# Fitting a nanobody to a carrier domain

The target is a carrier domain-containing protein from Hyphomicrobiales, and the sequence shown may be just one domain of it. The site is a largely hydrophobic surface of helices and adjoining loops, with some polar residues among them.

Target sequence: MSQAVAASVADRTMGLAYAIAARHAIKPKFDQADALVDVGLSSLDLVNLMVAVEAEFDIMIPPASLTPKNFYSIETIARMVESVRGPNA

Starting nanobody (VHH): QLQLVESGGGLVQAGGSMRLSCAASGSVINALMGWHRQAPGKQRELVAAIIGEIIAYDDSVKGRFTISRDNTKNTVYLQMNSLKVEDTAVYYCARFDSRENRWRYWGQGTQVTVSS

All structures and binding effects described here come from computational prediction, with none measured at the bench. Numbering runs sequentially along each chain and follows no antibody scheme. Swaps are always in the binder, and target residues are marked as such. Each candidate is built on the current lead, initially the starting nanobody, and compared with it.

## The CDR3 edge and the neighbouring loops

In CDR3, N101 only grazes target V51 and A55. What does N to Y at position 101 do?

Prediction: The candidate scores below the current lead. It cannot be placed reliably on the target, so poor room for a large ring is only a possible explanation.

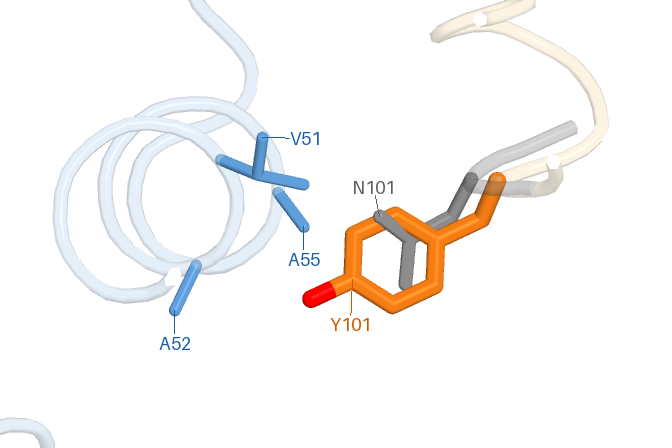
N to Y at position 101 beside target V51, A52 and A55, with the old side chain gray, the new one orange and target residues blue. Throughout, dashed lines are the polar contacts of just the one model drawn; some don't hold up in repeat predictions, and the text doesn't count them.

In CDR2, G52 brushes target P63 and L66, while A56 rests on target S43 and L44. In CDR3, F96 lies against target V51. What follows from G to D at position 52, A to G at 56, F to A at 96 and N to S at 101?

Prediction: The modelled interaction gets weaker, and its geometry is uncertain. Removing the F96 ring may cost hydrophobic contact, but no swap is isolated.

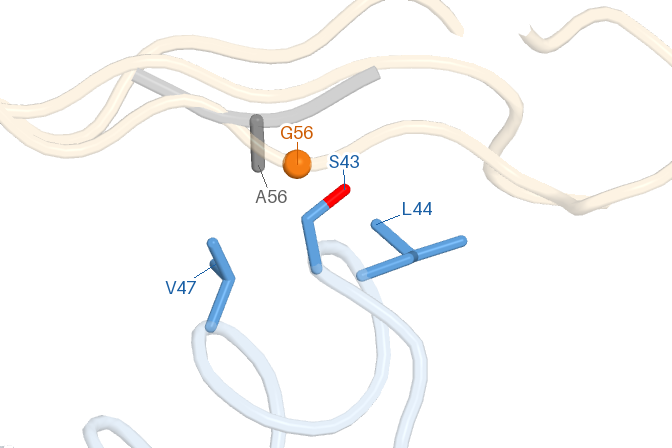
A to G at position 56, with target S43, L44 and V47.

Within CDR2, I51 meets target M50 and L66, I54 covers target L66, T67 and F71, and I55 skims target S43. How about I to L at position 51, I to V at 54, I to Y at 55 and F to I at 96?

Prediction: The predicted effect is negative, with no dependable arrangement of the complex. These side chains all remain largely hydrophobic, which suggests that shape matters too.

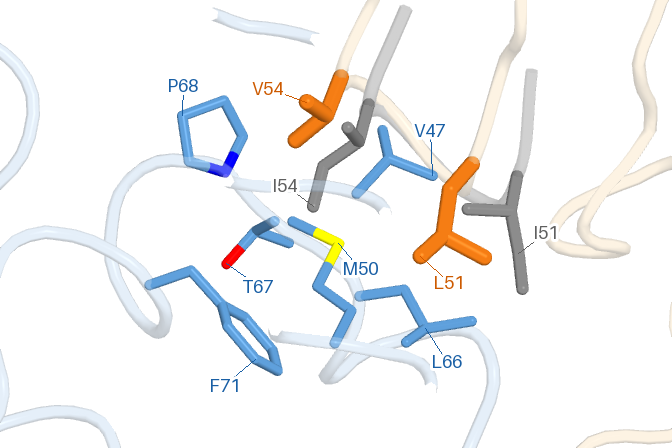
I to V at position 54 and I to L at 51, with target V47, M50, L66, T67, P68 and F71.

N30 in CDR1 leans on target P63, and the backbone of Y57 in CDR2 hydrogen-bonds to target S43. What comes of N to F at position 30, A to R at 56, Y to W at 57 and N to E at 101?

Prediction: Predicted binding is much weaker, and the new contacts are unresolved. Arginine may crowd the space alanine occupies, though any of the swaps could contribute.

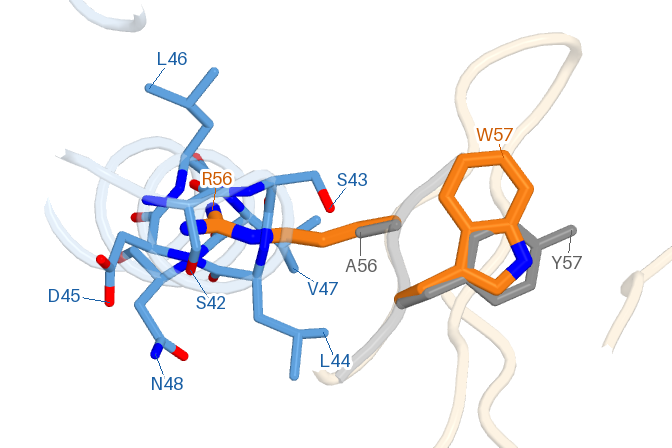
A to R at position 56 and Y to W at 57, laid onto the current lead's pose beside target S42 through N48.

Can the light touch of N101 on target V51 and A55 be improved by N to M at position 101?

Prediction: The swap is predicted to destabilize the complex, leaving no trustworthy pose. Both methionine and tyrosine lose ground, so this edge may disfavor larger, more hydrophobic side chains.

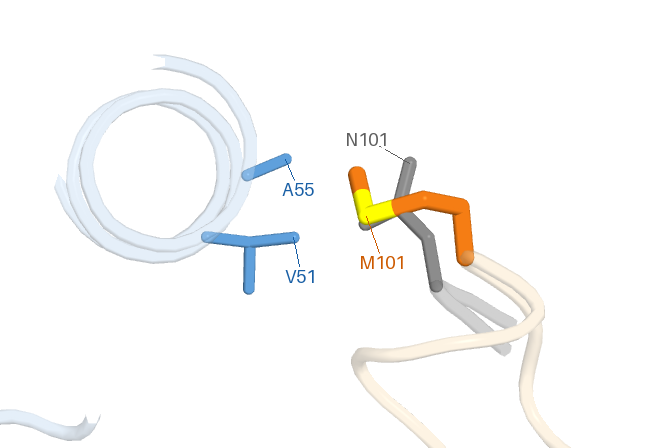
N to M at position 101, with target V51 and A55.

In CDR2, E53 touches target T67 and shares a backbone hydrogen bond with target L66, while D58 sits against target L44. What happens with N to Y at position 30, G to Y at 52, E to M at 53 and D to W at 58?

Prediction: This candidate scores far below the current lead and has no clear placement. Added aromatic bulk or lost negative charge could be responsible.

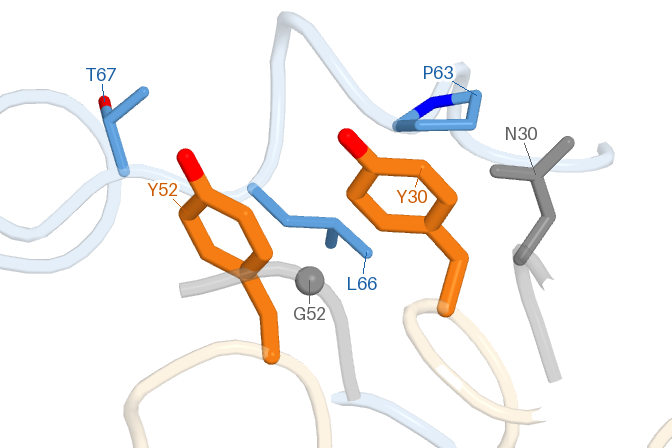
N to Y at position 30 and G to Y at 52, with target P63, L66 and T67.

F96 rests on target V51. What does F to N at position 96 do alone?

Prediction: Predicted binding is weaker. The new contacts are uncertain, but a small polar amide is probably a poorer partner for valine than a phenyl ring is.

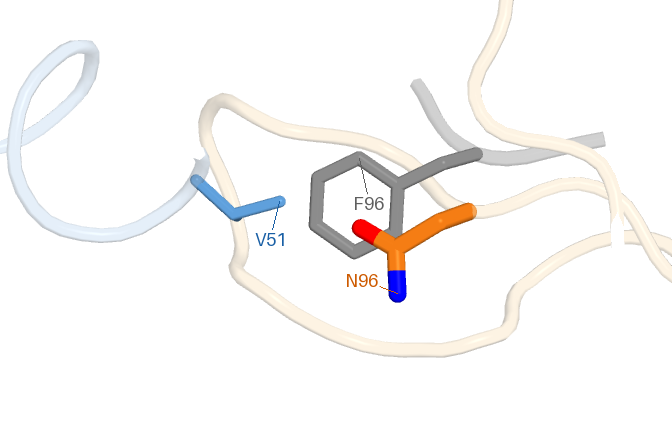
F to N at position 96, with target V51.

## Along CDR2

I55 scarcely reaches target S43. Does I to V at position 55 matter?

Prediction: The candidate scores about level, and the current lead stays. Valine makes the same glancing contact, suggesting that the extra carbon contributes little.

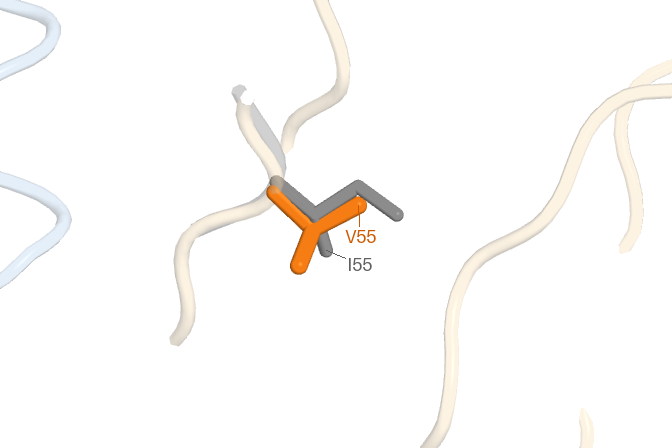
I to V at position 55, with no target residue near enough to draw.

E53 lies on target T67, its backbone bonded to that of target L66. What about E to W at position 53?

Prediction: The modelled interaction gets much weaker. No reliable pose shows why, although a bulky indole may fit badly against this target loop.

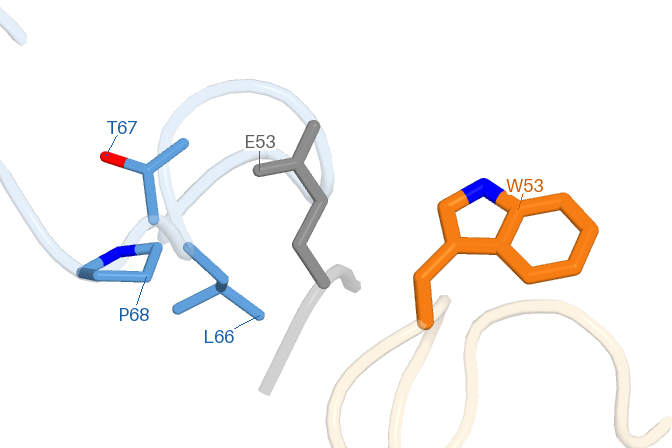
E to W at position 53, with target L66, T67 and P68.

I54 covers the patch around target F71, and S98 in CDR3 hydrogen-bonds to target E54. How does a candidate fare with N to I at position 30, I to S at 54, Y to M at 57 and S to L at 98?

Prediction: The predicted effect is strongly negative, and the binder's placement is doubtful. Plausibly, serine gives up hydrophobic packing while leucine gives up a hydrogen bond, but the effects cannot be separated.

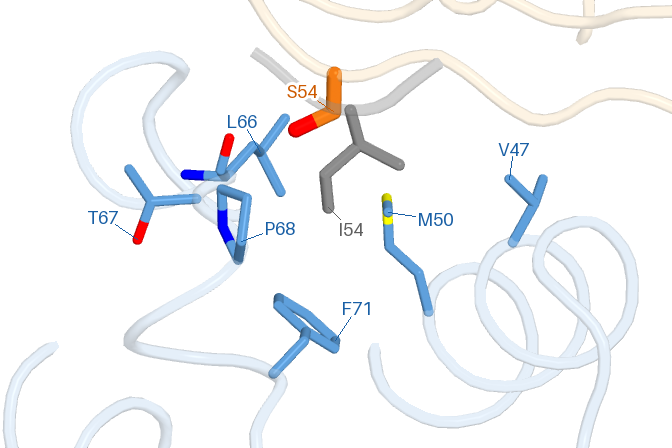
I to S at position 54, laid onto the current lead's pose with target V47, M50, L66, T67, P68 and F71.

G52, which has no side chain, makes only faint contact with target P63 and L66. What does G to V at position 52 bring?

Prediction: The candidate scores above the current lead and replaces it. V52 now nestles against target P63, while binder E53 loses its backbone hydrogen bond with target L66. The added nonpolar contact seems to outweigh that loss.

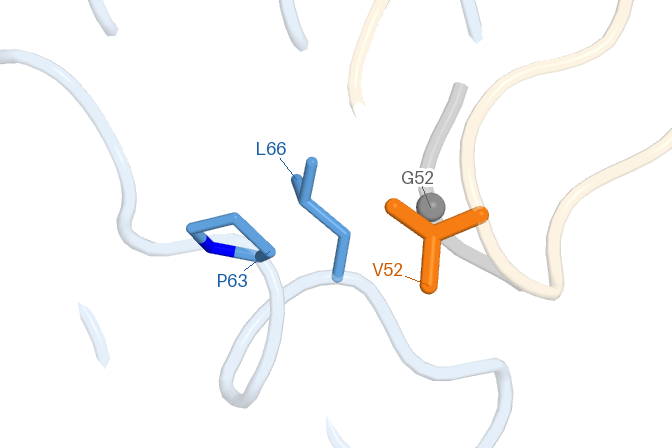
G to V at position 52, with target P63 and L66.

## Target E54 and the hydrophobic patch

The hydroxyl-bearing S98 hydrogen-bonds to target E54. What follows from S to R at position 98?

Prediction: Predicted binding is much stronger, and R98 joins V52 in the current lead. Arginine forms a salt bridge with target E54, lies along target M60 and hydrogen-bonds to the backbone of target I61. Binder N101 also gains a hydrogen bond to the backbone of target V51. Length and positive charge likely let arginine engage partners that serine cannot.

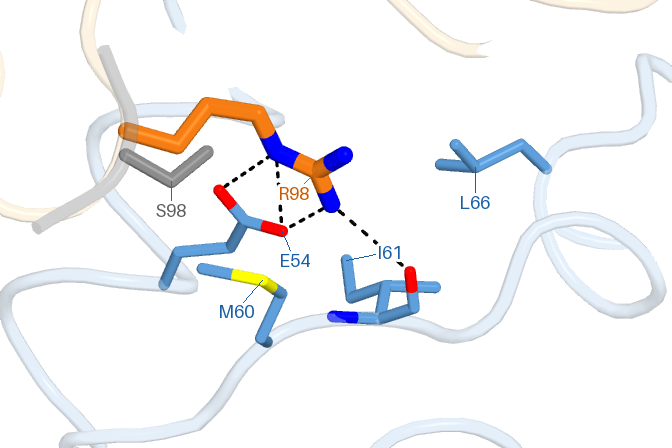
S to R at position 98, with target E54, M60, I61 and L66.

N101 now bonds to target V51, while N30 meets target P63, I54 meets target L66, T67 and F71, and A56 meets target S43 and L44. What results from N to D at position 30, I to L at 54, A to G at 56 and N to S at 101?

Prediction: The set is predicted to stabilize the complex, and all four swaps carry forward. D30 stays on target P63, and L54 adds target M50 and P68 to its partners. G56 touches the target only lightly, but neighbouring Y57 gains a backbone-to-backbone hydrogen bond with target L44. Position 101 loses its hydrogen bond, and binder D58 no longer presses on target L44.

Leucine may fill the patch better, and glycine may let the backbones approach, but neither can be credited alone. G56 and S101 also appear in an earlier losing candidate, so a group's result need not apply to each member.

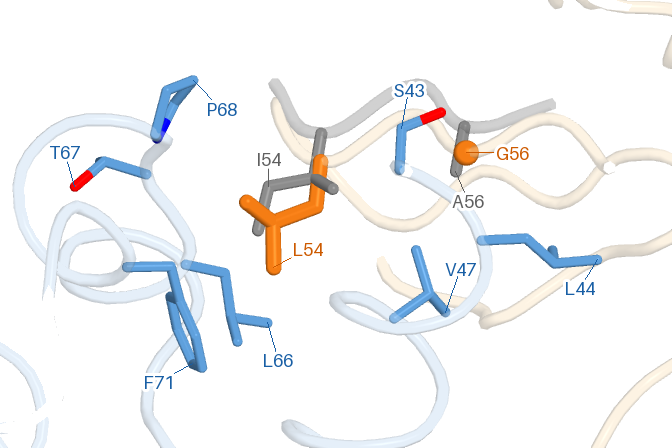
I to L at position 54 and A to G at 56, with target S43, L44, V47, L66, T67, P68 and F71.

R98 engages target E54, M60 and I61. What does R to L at position 98 do?

Prediction: The modelled interaction gets weaker, so arginine stays. Leucine hardly reaches target E54 and can form neither the salt bridge nor the side-chain hydrogen bond, which probably explains the drop.

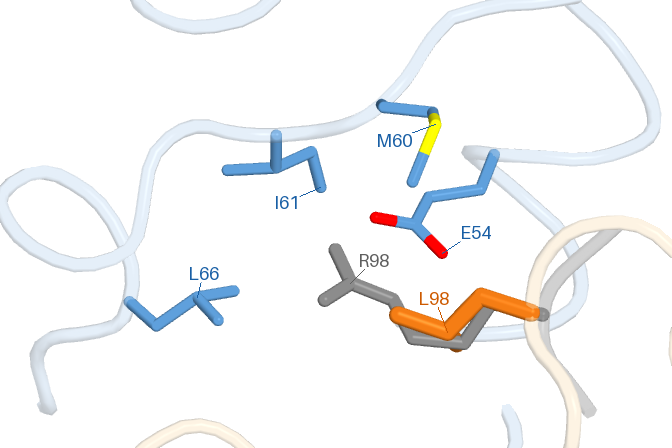
R to L at position 98, with target E54, M60, I61 and L66.

## The contacts at target P63 and S43

D30 rests against target P63. What happens with D to N at position 30, restoring the starting residue?

Prediction: Predicted binding is essentially unchanged, and D30 is kept. Asparagine makes the same contact, so the charge here seems unimportant, and the earlier four-swap gain probably arises elsewhere.

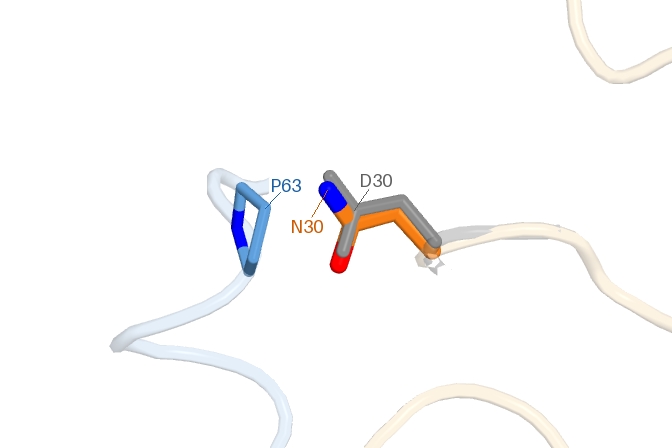
D to N at position 30, with target P63.

Y57 hydrogen-bonds through its backbone to target S43 and L44. How does Y to N at position 57 fare?

Prediction: The candidate scores about the same, and the current lead keeps tyrosine. Both bonds persist, presumably because they do not need the ring. Binder L32 loses its packing against target V47 at no evident cost.

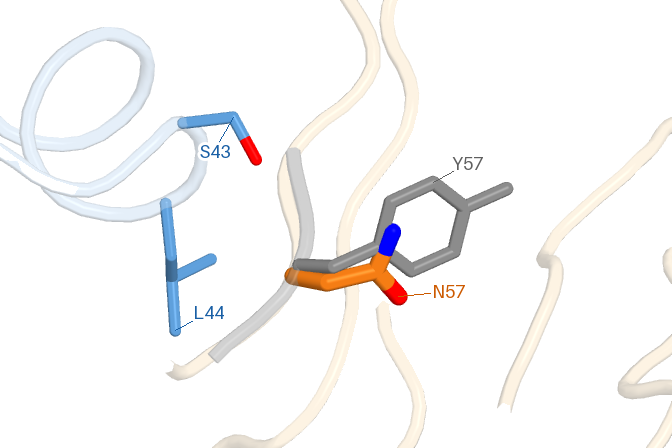
Y to N at position 57, with target S43 and L44.

## The whole interface

The best design differs from the start by D30, V52, L54, G56, R98 and S101. It scores far above the starting nanobody, and its interface is predicted with confidence.

Best design: QLQLVESGGGLVQAGGSMRLSCAASGSVIDALMGWHRQAPGKQRELVAAIIVELIGYDDSVKGRFTISRDNTKNTVYLQMNSLKVEDTAVYYCARFDRRESRWRYWGQGTQVTVSS

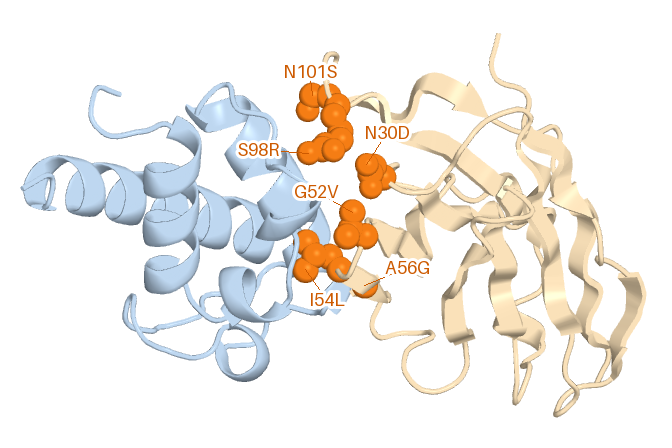
The whole final complex, with the target pale blue, the binder pale orange and side chains that differ from the start as orange spheres.

The predictions favor a CDR2 of moderately sized aliphatic residues: I51 on target M50 and L66, V52 on target P63 and L66, and L54 across target M50, L66, T67, P68 and F71. In CDR3, they favor phenylalanine at 96 against target V51 and, most clearly, the long, positive arginine at 98 beside target E54. Position 57 contributes through its backbone, and positions 30 and 55 tolerate conservative swaps.

They disfavor tryptophan at 53, asparagine at 96, leucine at 98, and tyrosine or methionine at 101. Large residues at 30, 52 or 56 and a small polar one at 54 also look worth avoiding, though that evidence comes only from combined swaps.